# Fitting an antibody Fv to a bacterial putative pterin-4-alpha-carbinolamine dehydratase

A phenylalanine on the target's last helix is the landmark of this site. It sits among isoleucines, in a hydrophobic patch bordered by charged residues. The target is a putative pterin-4-alpha-carbinolamine dehydratase from bacteria, and the binder is an antibody Fv. All structures and binding outcomes here are computed, not measured.

Target sequence: MSDILDKNEIKENLDSLDGWIIKNNLLYKKFSFKTFMNAFSFMNIIADQSEKVDHHPKIINEYSTVEIELFTHSSSSITDKDFSLAKFIDNIYEEIFS

Starting Fv: VH: QVQLKQSGPGLVAPSQSLSITCTVSGFSIDDYFFSWVRQPPGKGLEWLGVILADVFRDYNSALKSRLTISKDNSKSQVFLKMNSLQSEDTARYYCASRPLVSKYKFYWGQGTSVTVSA VL: DVLMTQSPLSLPVSLGDQASISCRSSQSLKDSQGRYRLEWYLQKPGQSPKLLIYKMSNRYSGVPNRFSGSGSGTDFTLKISRVEAEDLGVYYCFQIRDFSRTFGGGTKLEIK

In silico complex, binder last:
Amino acid sequence: MSDILDKNEIKENLDSLDGWIIKNNLLYKKFSFKTFMNAFSFMNIIADQSEKVDHHPKIINEYSTVEIELFTHSSSSITDKDFSLAKFIDNIYEEIFS
Amino acid sequence: QVQLKQSGPGLVAPSQSLSITCTVSGFSIDDYFFSWVRQPPGKGLEWLGVILADVFRDYNSALKSRLTISKDNSKSQVFLKMNSLQSEDTARYYCASRPLVSKYKFYWGQGTSVTVSA
Amino acid sequence: DVLMTQSPLSLPVSLGDQASISCRSSQSLKDSQGRYRLEWYLQKPGQSPKLLIYKMSNRYSGVPNRFSGSGSGTDFTLKISRVEAEDLGVYYCFQIRDFSRTFGGGTKLEIK
């Protein structure tokens, strides 16, 4: 309930991230990897975190690329849960795969 | 308040296995990468591997076949197991945490001195 | 694997001198976002290593501004503008580009 964000809050959170955009009302980023196995390791880490926080992105993989779409269906909006997971994903990519 | 306390054997016979435990207090182990690093006497640092969450592990390629890194969240512990030890595996072994979130800090264990001798 | 070569192996200095430590990698450490995946650590006698510099040039929290990191491609430098007694010890570069993580061989900073 209190995790719903207004337009200014979405902009501020988006500005604090690296390379995420609003695409079709979804928080979106595309990631590239050296190998297919790296892309799969990345997705496995995201899946593990998603289960722990009970918040699941749409994940689209094609070979060595992964697209992430974040949205909170129960609120029909982008929420702080989406931004928290985006930051986790960025940290993993930067630390391990970039 | 925040500690990585290491425990394990100081002396290991050749061809035996090493097990070192890193017990974490003062933070959740799910918020960190955990790495193992060793330092032979009078020599430099050698990275051994890393664990993140329950699902991601990576290892030093030269040692990969002999290494296992694991954790137990209920005990707040991270483990290093190394098989088939030889004299060149004599070293001080460190566990180290690397924060996932920028507001958290890096922490290192005190190190565990391991001697491999017949 | 990415090989890291440090020079010099030993660097004797007087307090107040500028010190410069070099690190060379066998492959570029530049990631897909244009950032260099190189760190510098200091290990004082009897202590665990401590992070000084991350992403080539960013000082870790609490690190004095007399420490600076620079470089490009495969060539990296740690500079200390005015060496103090607390700066003595062994300096390591460390690459975290991809899964192949390696330390340099170390440079001992000591009083001549």

HC and LC mark the binder's heavy and light chains, and residues without a chain label belong to the target. Numbering is sequential along each chain. Each mutant is built on and compared with the reference, the best design so far.

## 1. HC L52F

If HC L52F is introduced, predicted binding improves. In CDR-H2, the leucine lies against I45 and I92, whereas the phenylalanine meets F88 and I92. HC L100 also trades its backbone hydrogen bond to N91 for packing. An aromatic partner for F88 plausibly explains the gain, and this mutant becomes the reference.

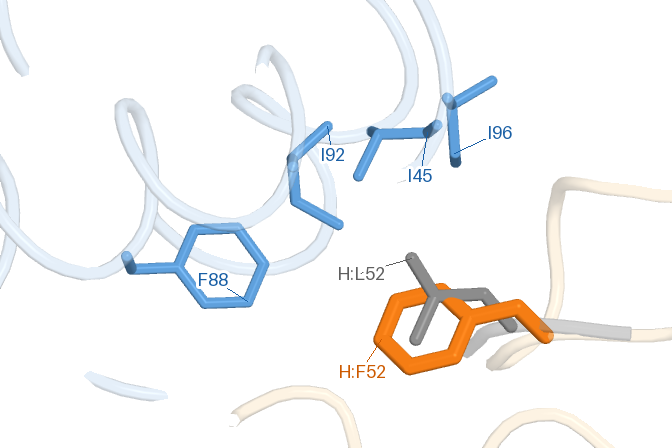
HC L52F, with the old side chain gray, the new one orange, and target I45, F88, I92 and I96 blue. Dashes in these pictures mark polar contacts in a single prediction; the text counts only contacts that most of the models share.

## 2. HC A53V, HC F56L

What HC A53V and HC F56L produce is much weaker predicted binding. In the reference, HC A53 grazes D48 and K52, while HC F56 covers I45 and I96. The mutant cannot be placed reliably, so crowding by valine and poorer coverage by leucine are only guesses.

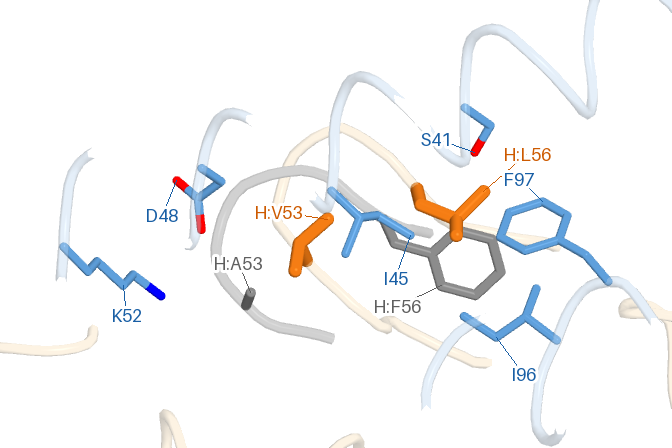
HC F56L and HC A53V, overlaid on the reference pose near target I45, D48, K52 and I96.

## 3. HC A53Y, LC D31Y, LC R97D, LC R101Y

Grafting HC A53Y, LC D31Y, LC R97D and LC R101Y onto the reference greatly loosens its modelled grip. Beforehand, LC D31 and LC R97 hydrogen-bond to S98, LC R101 brushes E95, and HC A53 sits by D48 and K52. Three tyrosines may be too bulky here, but no dependable pose emerges to check that.

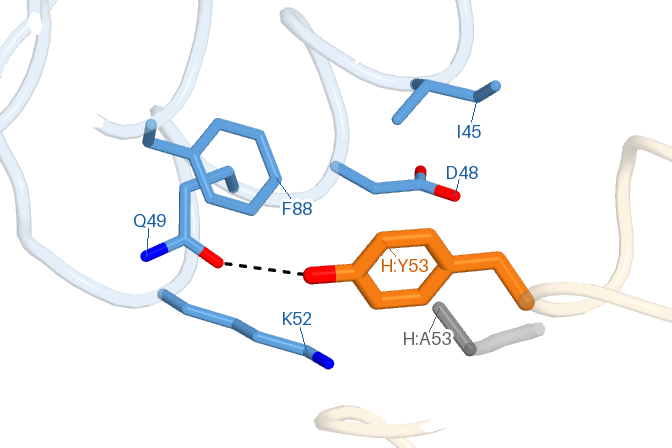
HC A53Y with target I45, D48, Q49, K52 and F88.

## 4. HC S102H

Per the model, HC S102H probably leaves recognition of the target intact. This CDR-H3 serine has no lasting contact, and histidine only skims E94 and E95. The position seems peripheral, and the reference keeps its serine.

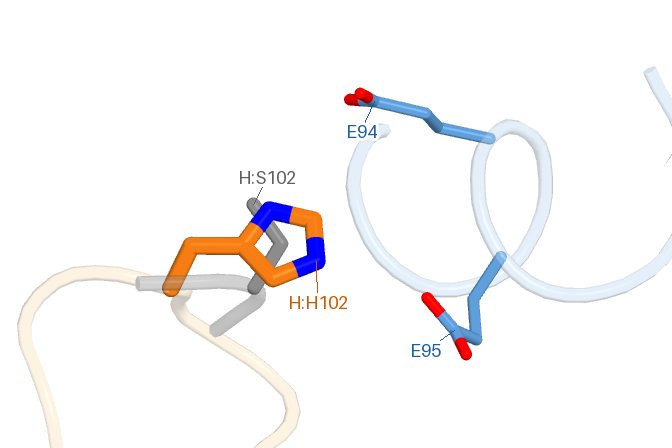
HC S102H with target E94 and E95.

## 5. HC D30K, HC V55R

If HC D30K and HC V55R go in, predicted binding weakens sharply. They replace an aspartate salt-bridged to K52 and a valine nestled against N44, I45 and D48. Lysine could repel K52, and arginine may be too long for the valine's place, but the new pose is too uncertain to tell.

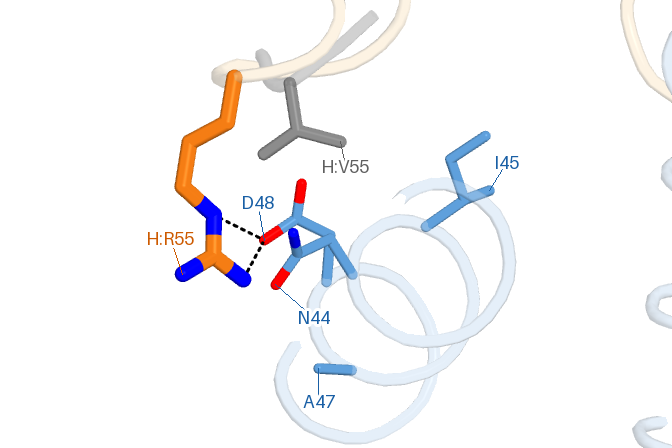
HC V55R with target N44, I45, A47 and D48.

## 6. HC R98E, LC S32L

HC R98E and LC S32L together produce far weaker computed binding. HC R98 lightly touches E95, so glutamate there sets acid beside acid. LC S32 gives up its hydrogen bond to Y93, the leucine resting on target S32, F33 and K34, and LC R97 loses its bond to the S98 backbone. The new packing apparently cannot offset the repulsion and lost bonds.

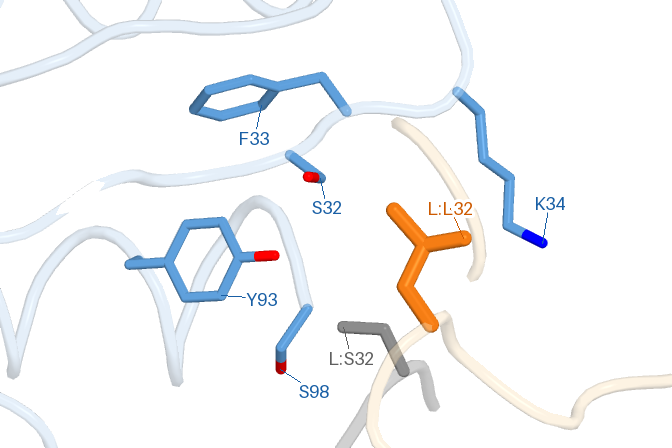
LC S32L with target S32, F33, K34, Y93 and S98.

## 7. HC L100P

Putting HC L100P into the reference is expected to loosen its grip severely. This CDR-H3 leucine lies across F88, N91 and I92, while proline scarcely reaches N91. The salt bridge from HC D30 to K52 also disappears. As a lone change, it argues for the leucine's hydrophobic coverage, though proline may also distort the loop.

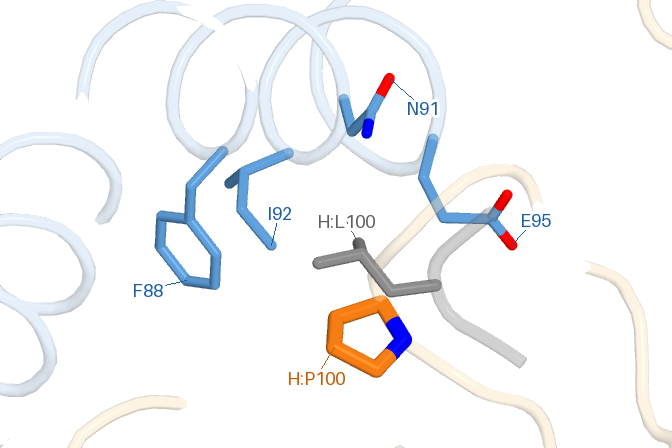
HC L100P with target F88, N91, I92 and E95.

## 8. HC D31N, LC D98E

Per the model, HC D31N with LC D98E probably enhances recognition. Neither aspartate has a stable contact. LC E98, one methylene longer, forms a salt bridge with K34, and HC N31 just reaches Q49 and F88. Some packing is lost, from LC K55 on E94 and LC F99 on N38. The bridge is a plausible contributor, but neither change is tested alone. Both join the reference.

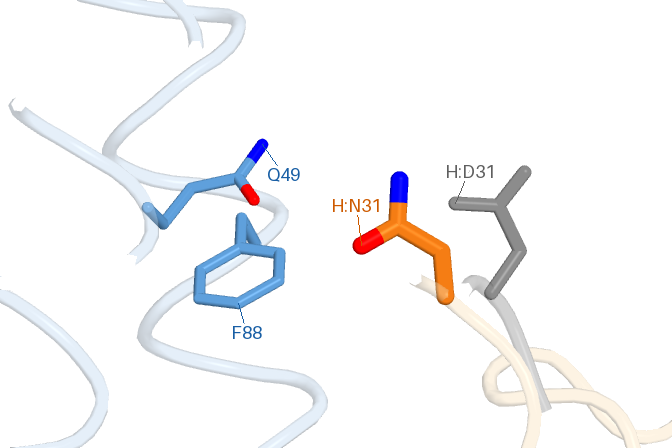
HC D31N with target Q49 and F88.

## 9. HC N31G, HC F33I, HC R98I, LC I96V

If HC N31G, HC F33I, HC R98I and LC I96V are introduced, predicted binding falls steeply. The HC F33 ring spans E95 and I96, but isoleucine keeps only I96. HC I98 stays near E95 with no positive charge to offer, and the other two positions lose faint contacts. Poorer engagement of E95 may be the shared problem.

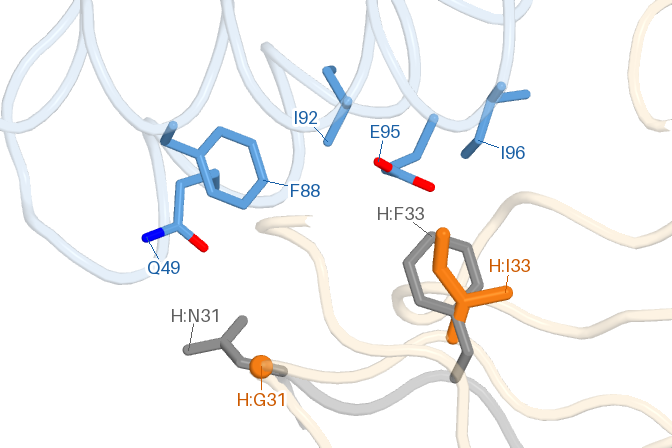
HC F33I and HC N31G with target Q49, F88, I92, E95 and I96.

## 10. HC A53G, HC V101G, LC S32N, LC R37K

What HC A53G, HC V101G, LC S32N and LC R37K produce is tighter predicted binding. LC N32 hydrogen-bonds to Y93 and leans on S98, both of which the serine only grazes in the current reference. LC K37 keeps the bond to the E94 backbone and swaps a salt bridge with E95 for a hydrogen bond to S98.

The glycines retain their predecessors' light contacts, while HC D54 gains a backbone hydrogen bond to D48 and a salt bridge with K52. Perhaps a neighbouring glycine lets CDR-H2 settle closer. The credit cannot be divided, and all four changes carry forward.

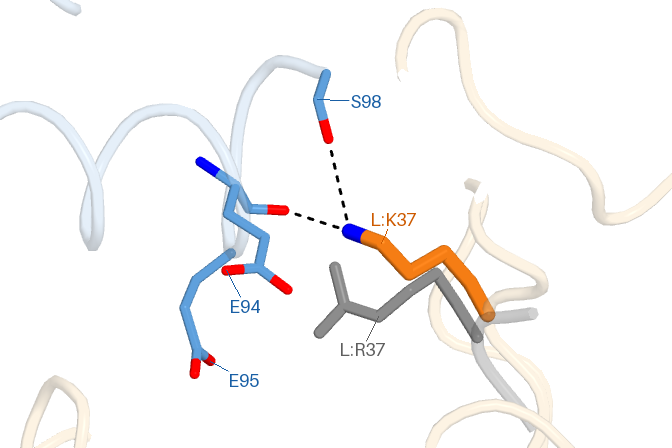
LC R37K with target E94, E95 and S98.

## 11. HC F52G, HC V55F

Grafting on HC F52G and HC V55F drastically loosens the modelled grip. Glycine abandons F88 and I92, and HC F55 touches only N44, where valine also reaches I45 and D48. Both salt bridges to K52 vanish too. A ring further along the loop seems no substitute for the one removed.

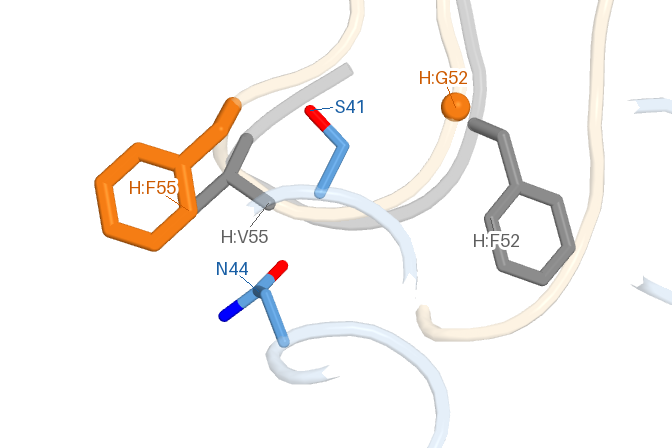
HC V55F and HC F52G near target S41 and N44, with the old binder overlaid on the new pose.

## 12. HC F33R, LC K55N

Per the model, HC F33R with LC K55N probably impairs recognition badly. Arginine hydrogen-bonds to the E95 backbone but loses the ring's packing against E95 and I96. The salt bridges from LC K55 to E94 and from HC R98 to E95 both go. New contacts elsewhere, including HC F52 on I96, apparently fail to compensate.

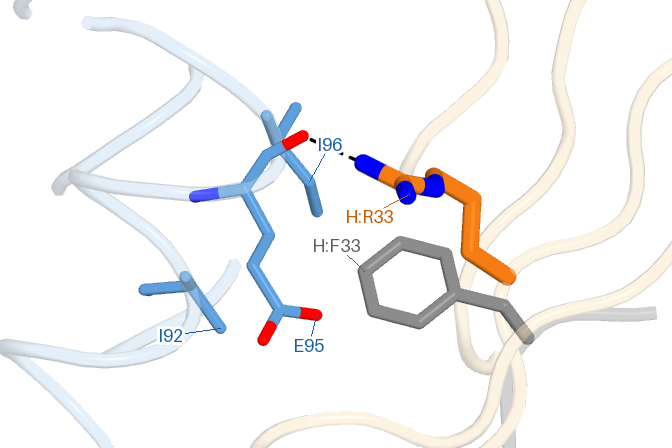
HC F33R with target I92, E95 and I96.

## 13. HC D30A, HC F33Y, LC N32D, LC R35T

If the binder takes HC D30A, HC F33Y, LC N32D and LC R35T, binding is predicted to weaken greatly. Alanine drops a salt bridge to K52, and threonine drops those to D18 and E94. Tyrosine holds E95 but not I96, and LC D32 keeps the Y93 bond without resting on S98. Any of these losses could contribute.

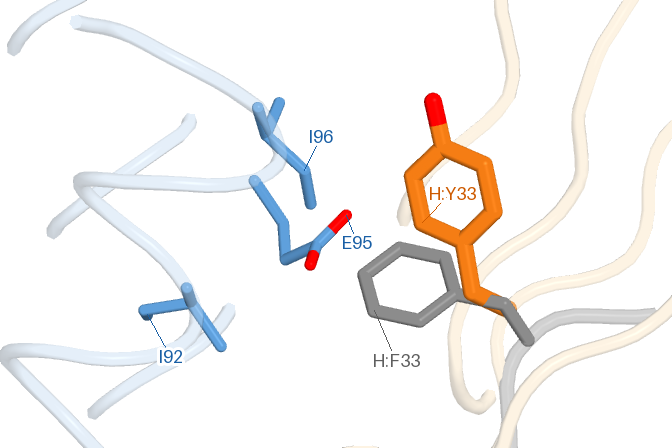
HC F33Y with target I92, E95 and I96.

## 14. HC G53R, HC V55I, HC F56Q, LC R35S

HC G53R, HC V55I, HC F56Q and LC R35S yield weaker computed binding. HC R53 pairs with D48, hydrogen-bonds to Q49 and lies on F88, but it approaches the positive K52, and HC F52 loses F88. HC I55 preserves the valine's contacts. HC Q56 keeps I96 and trades I45 for F97 and a bond to S41, while LC S35 releases D18 and E94. The added polar contacts may be worth less than what they displace.

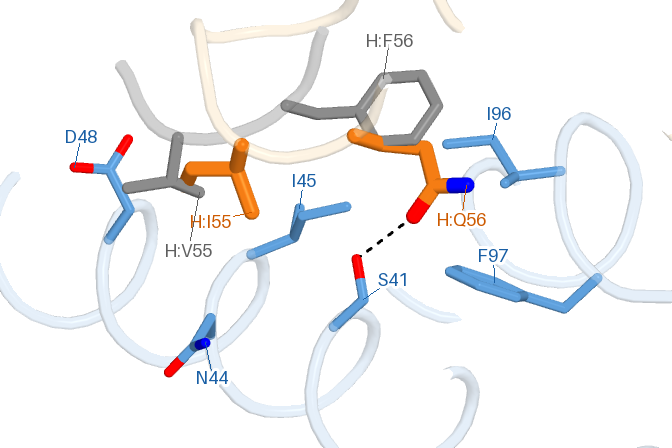
HC V55I and HC F56Q with target S41, N44, I45, D48, I96 and F97.

## 15. LC Y36N

Grafting LC Y36N onto the reference leaves its predicted grip about unchanged. Neither side chain holds the target steadily. Nearby LC Q33 comes away from Y93 and S98, seemingly at little cost. The change is not kept.

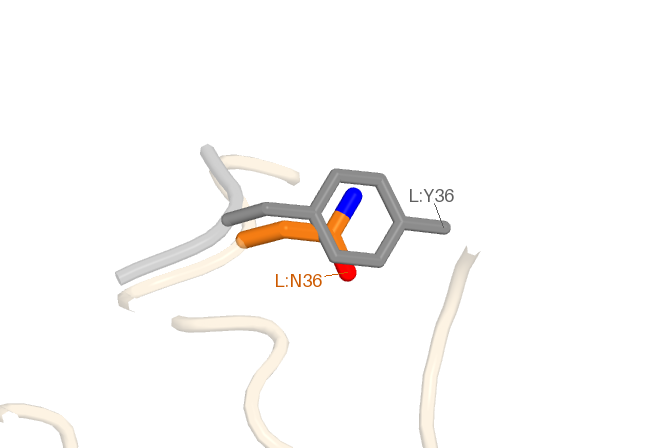
LC Y36N, with no target residue close enough to draw.

## 16. HC G53E, LC N32Y, LC R35H, LC R97D

Per the model, combining HC G53E, LC N32Y, LC R35H and LC R97D probably impairs recognition severely. LC D97 turns a like-charge pairing with K34 into a salt bridge, but loses the bond to the S98 backbone. LC Y32 leaves Y93 and S98 for target S32 and F33, LC H35 lets go of D18 and E94, and HC E53 only skims K52 and F88. The whole pose shifts and HC D30 loses K52, so wider disruption seems to outweigh one better charge pair.

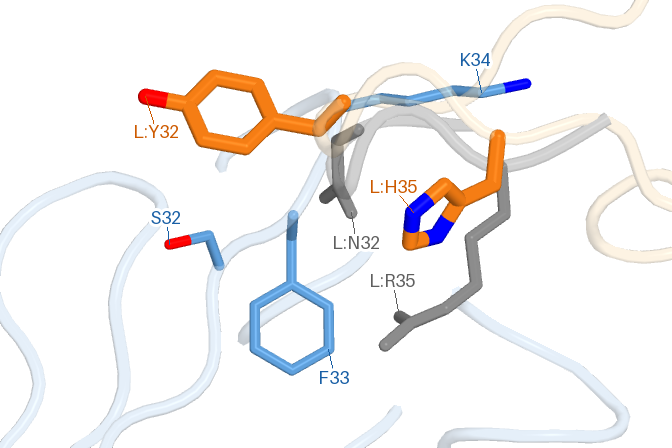
LC N32Y and LC R35H near target S32, F33 and K34, with the old binder overlaid on the new pose.

## 17. LC D31N, LC R35K

If LC D31N and LC R35K are introduced, predicted binding stays about the same. Asparagine preserves the hydrogen bond and packing at S98. Lysine loses the bridges to D18 and E94 and merely brushes the latter, suggesting that those bridges alone do not explain the earlier declines involving LC R35. The reference stands.

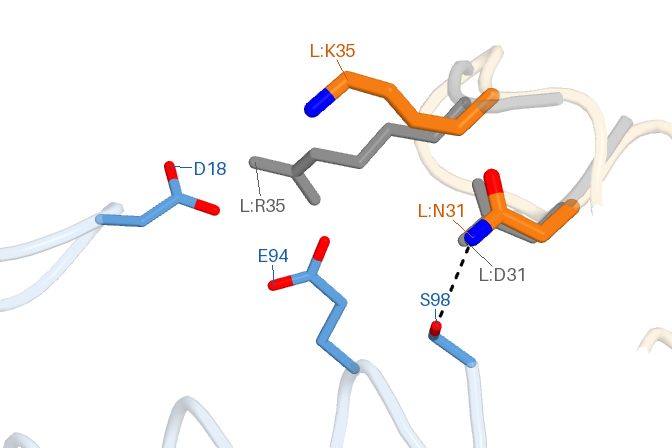
LC D31N and LC R35K with target D18, E94 and S98.

## 18. HC F56S, LC N32D

What HC F56S and LC N32D produce is far weaker predicted binding. Serine removes the ring covering I45 and I96, and aspartate puts a charge where asparagine meets Y93 and S98. Either could hurt, and there is no trustworthy pose to show how.

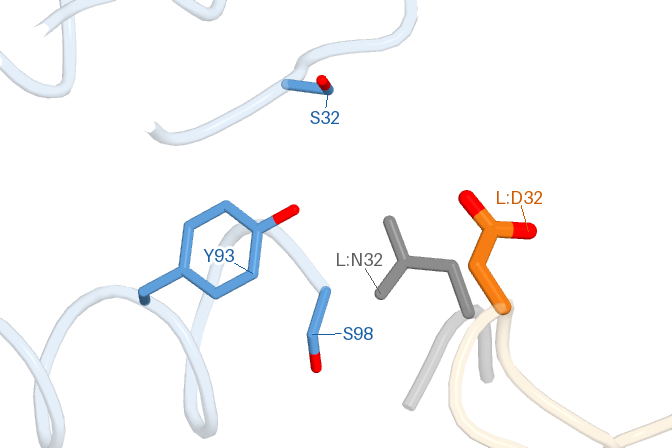
LC N32D, overlaid on the reference pose near target S32, Y93 and S98.

## The resulting design

Mutant 10 is the best overall, with far better predicted binding than the start. It carries HC D31N, HC L52F, HC A53G, HC V101G, LC S32N, LC R37K and LC D98E.

Final Fv: VH: QVQLKQSGPGLVAPSQSLSITCTVSGFSIDNYFFSWVRQPPGKGLEWLGVIFGDVFRDYNSALKSRLTISKDNSKSQVFLKMNSLQSEDTARYYCASRPLGSKYKFYWGQGTSVTVSA VL: DVLMTQSPLSLPVSLGDQASISCRSSQSLKDNQGRYKLEWYLQKPGQSPKLLIYKMSNRYSGVPNRFSGSGSGTDFTLKISRVEAEDLGVYYCFQIREFSRTFGGGTKLEIK

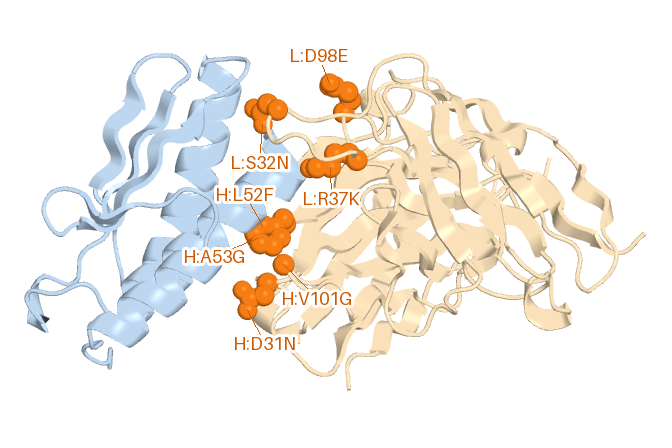
The final complex, with the target pale blue, the binder pale orange and side chains that differ from the start as orange spheres.

## What this target wants

The predictions favor hydrophobic coverage of I45, F88, I92 and I96. The cleanest evidence comes from single changes: HC F52 beats leucine, and HC L100 far outdoes proline. Combined changes also point toward keeping the rings of HC F33 and HC F56, the compact HC V55 and the tiny HC G53.

Around that patch, they favor complementary charges: HC D30 and HC D54 at K52, LC E98 at K34, HC R98 at E95 and LC K55 at E94. Small polar side chains at LC positions 31 and 32 suit S98 and Y93, with LC K37 adding hydrogen bonds. HC S102H, LC Y36N and the pair LC D31N and LC R35K look tolerated.

The predictions weigh against stripping rings from the core, proline at HC position 100, charge reversals facing K52 or E95, and bulk at HC position 53 or LC position 32. Apart from the proline, those warnings rest on mutants with several changes, so treat them as tendencies.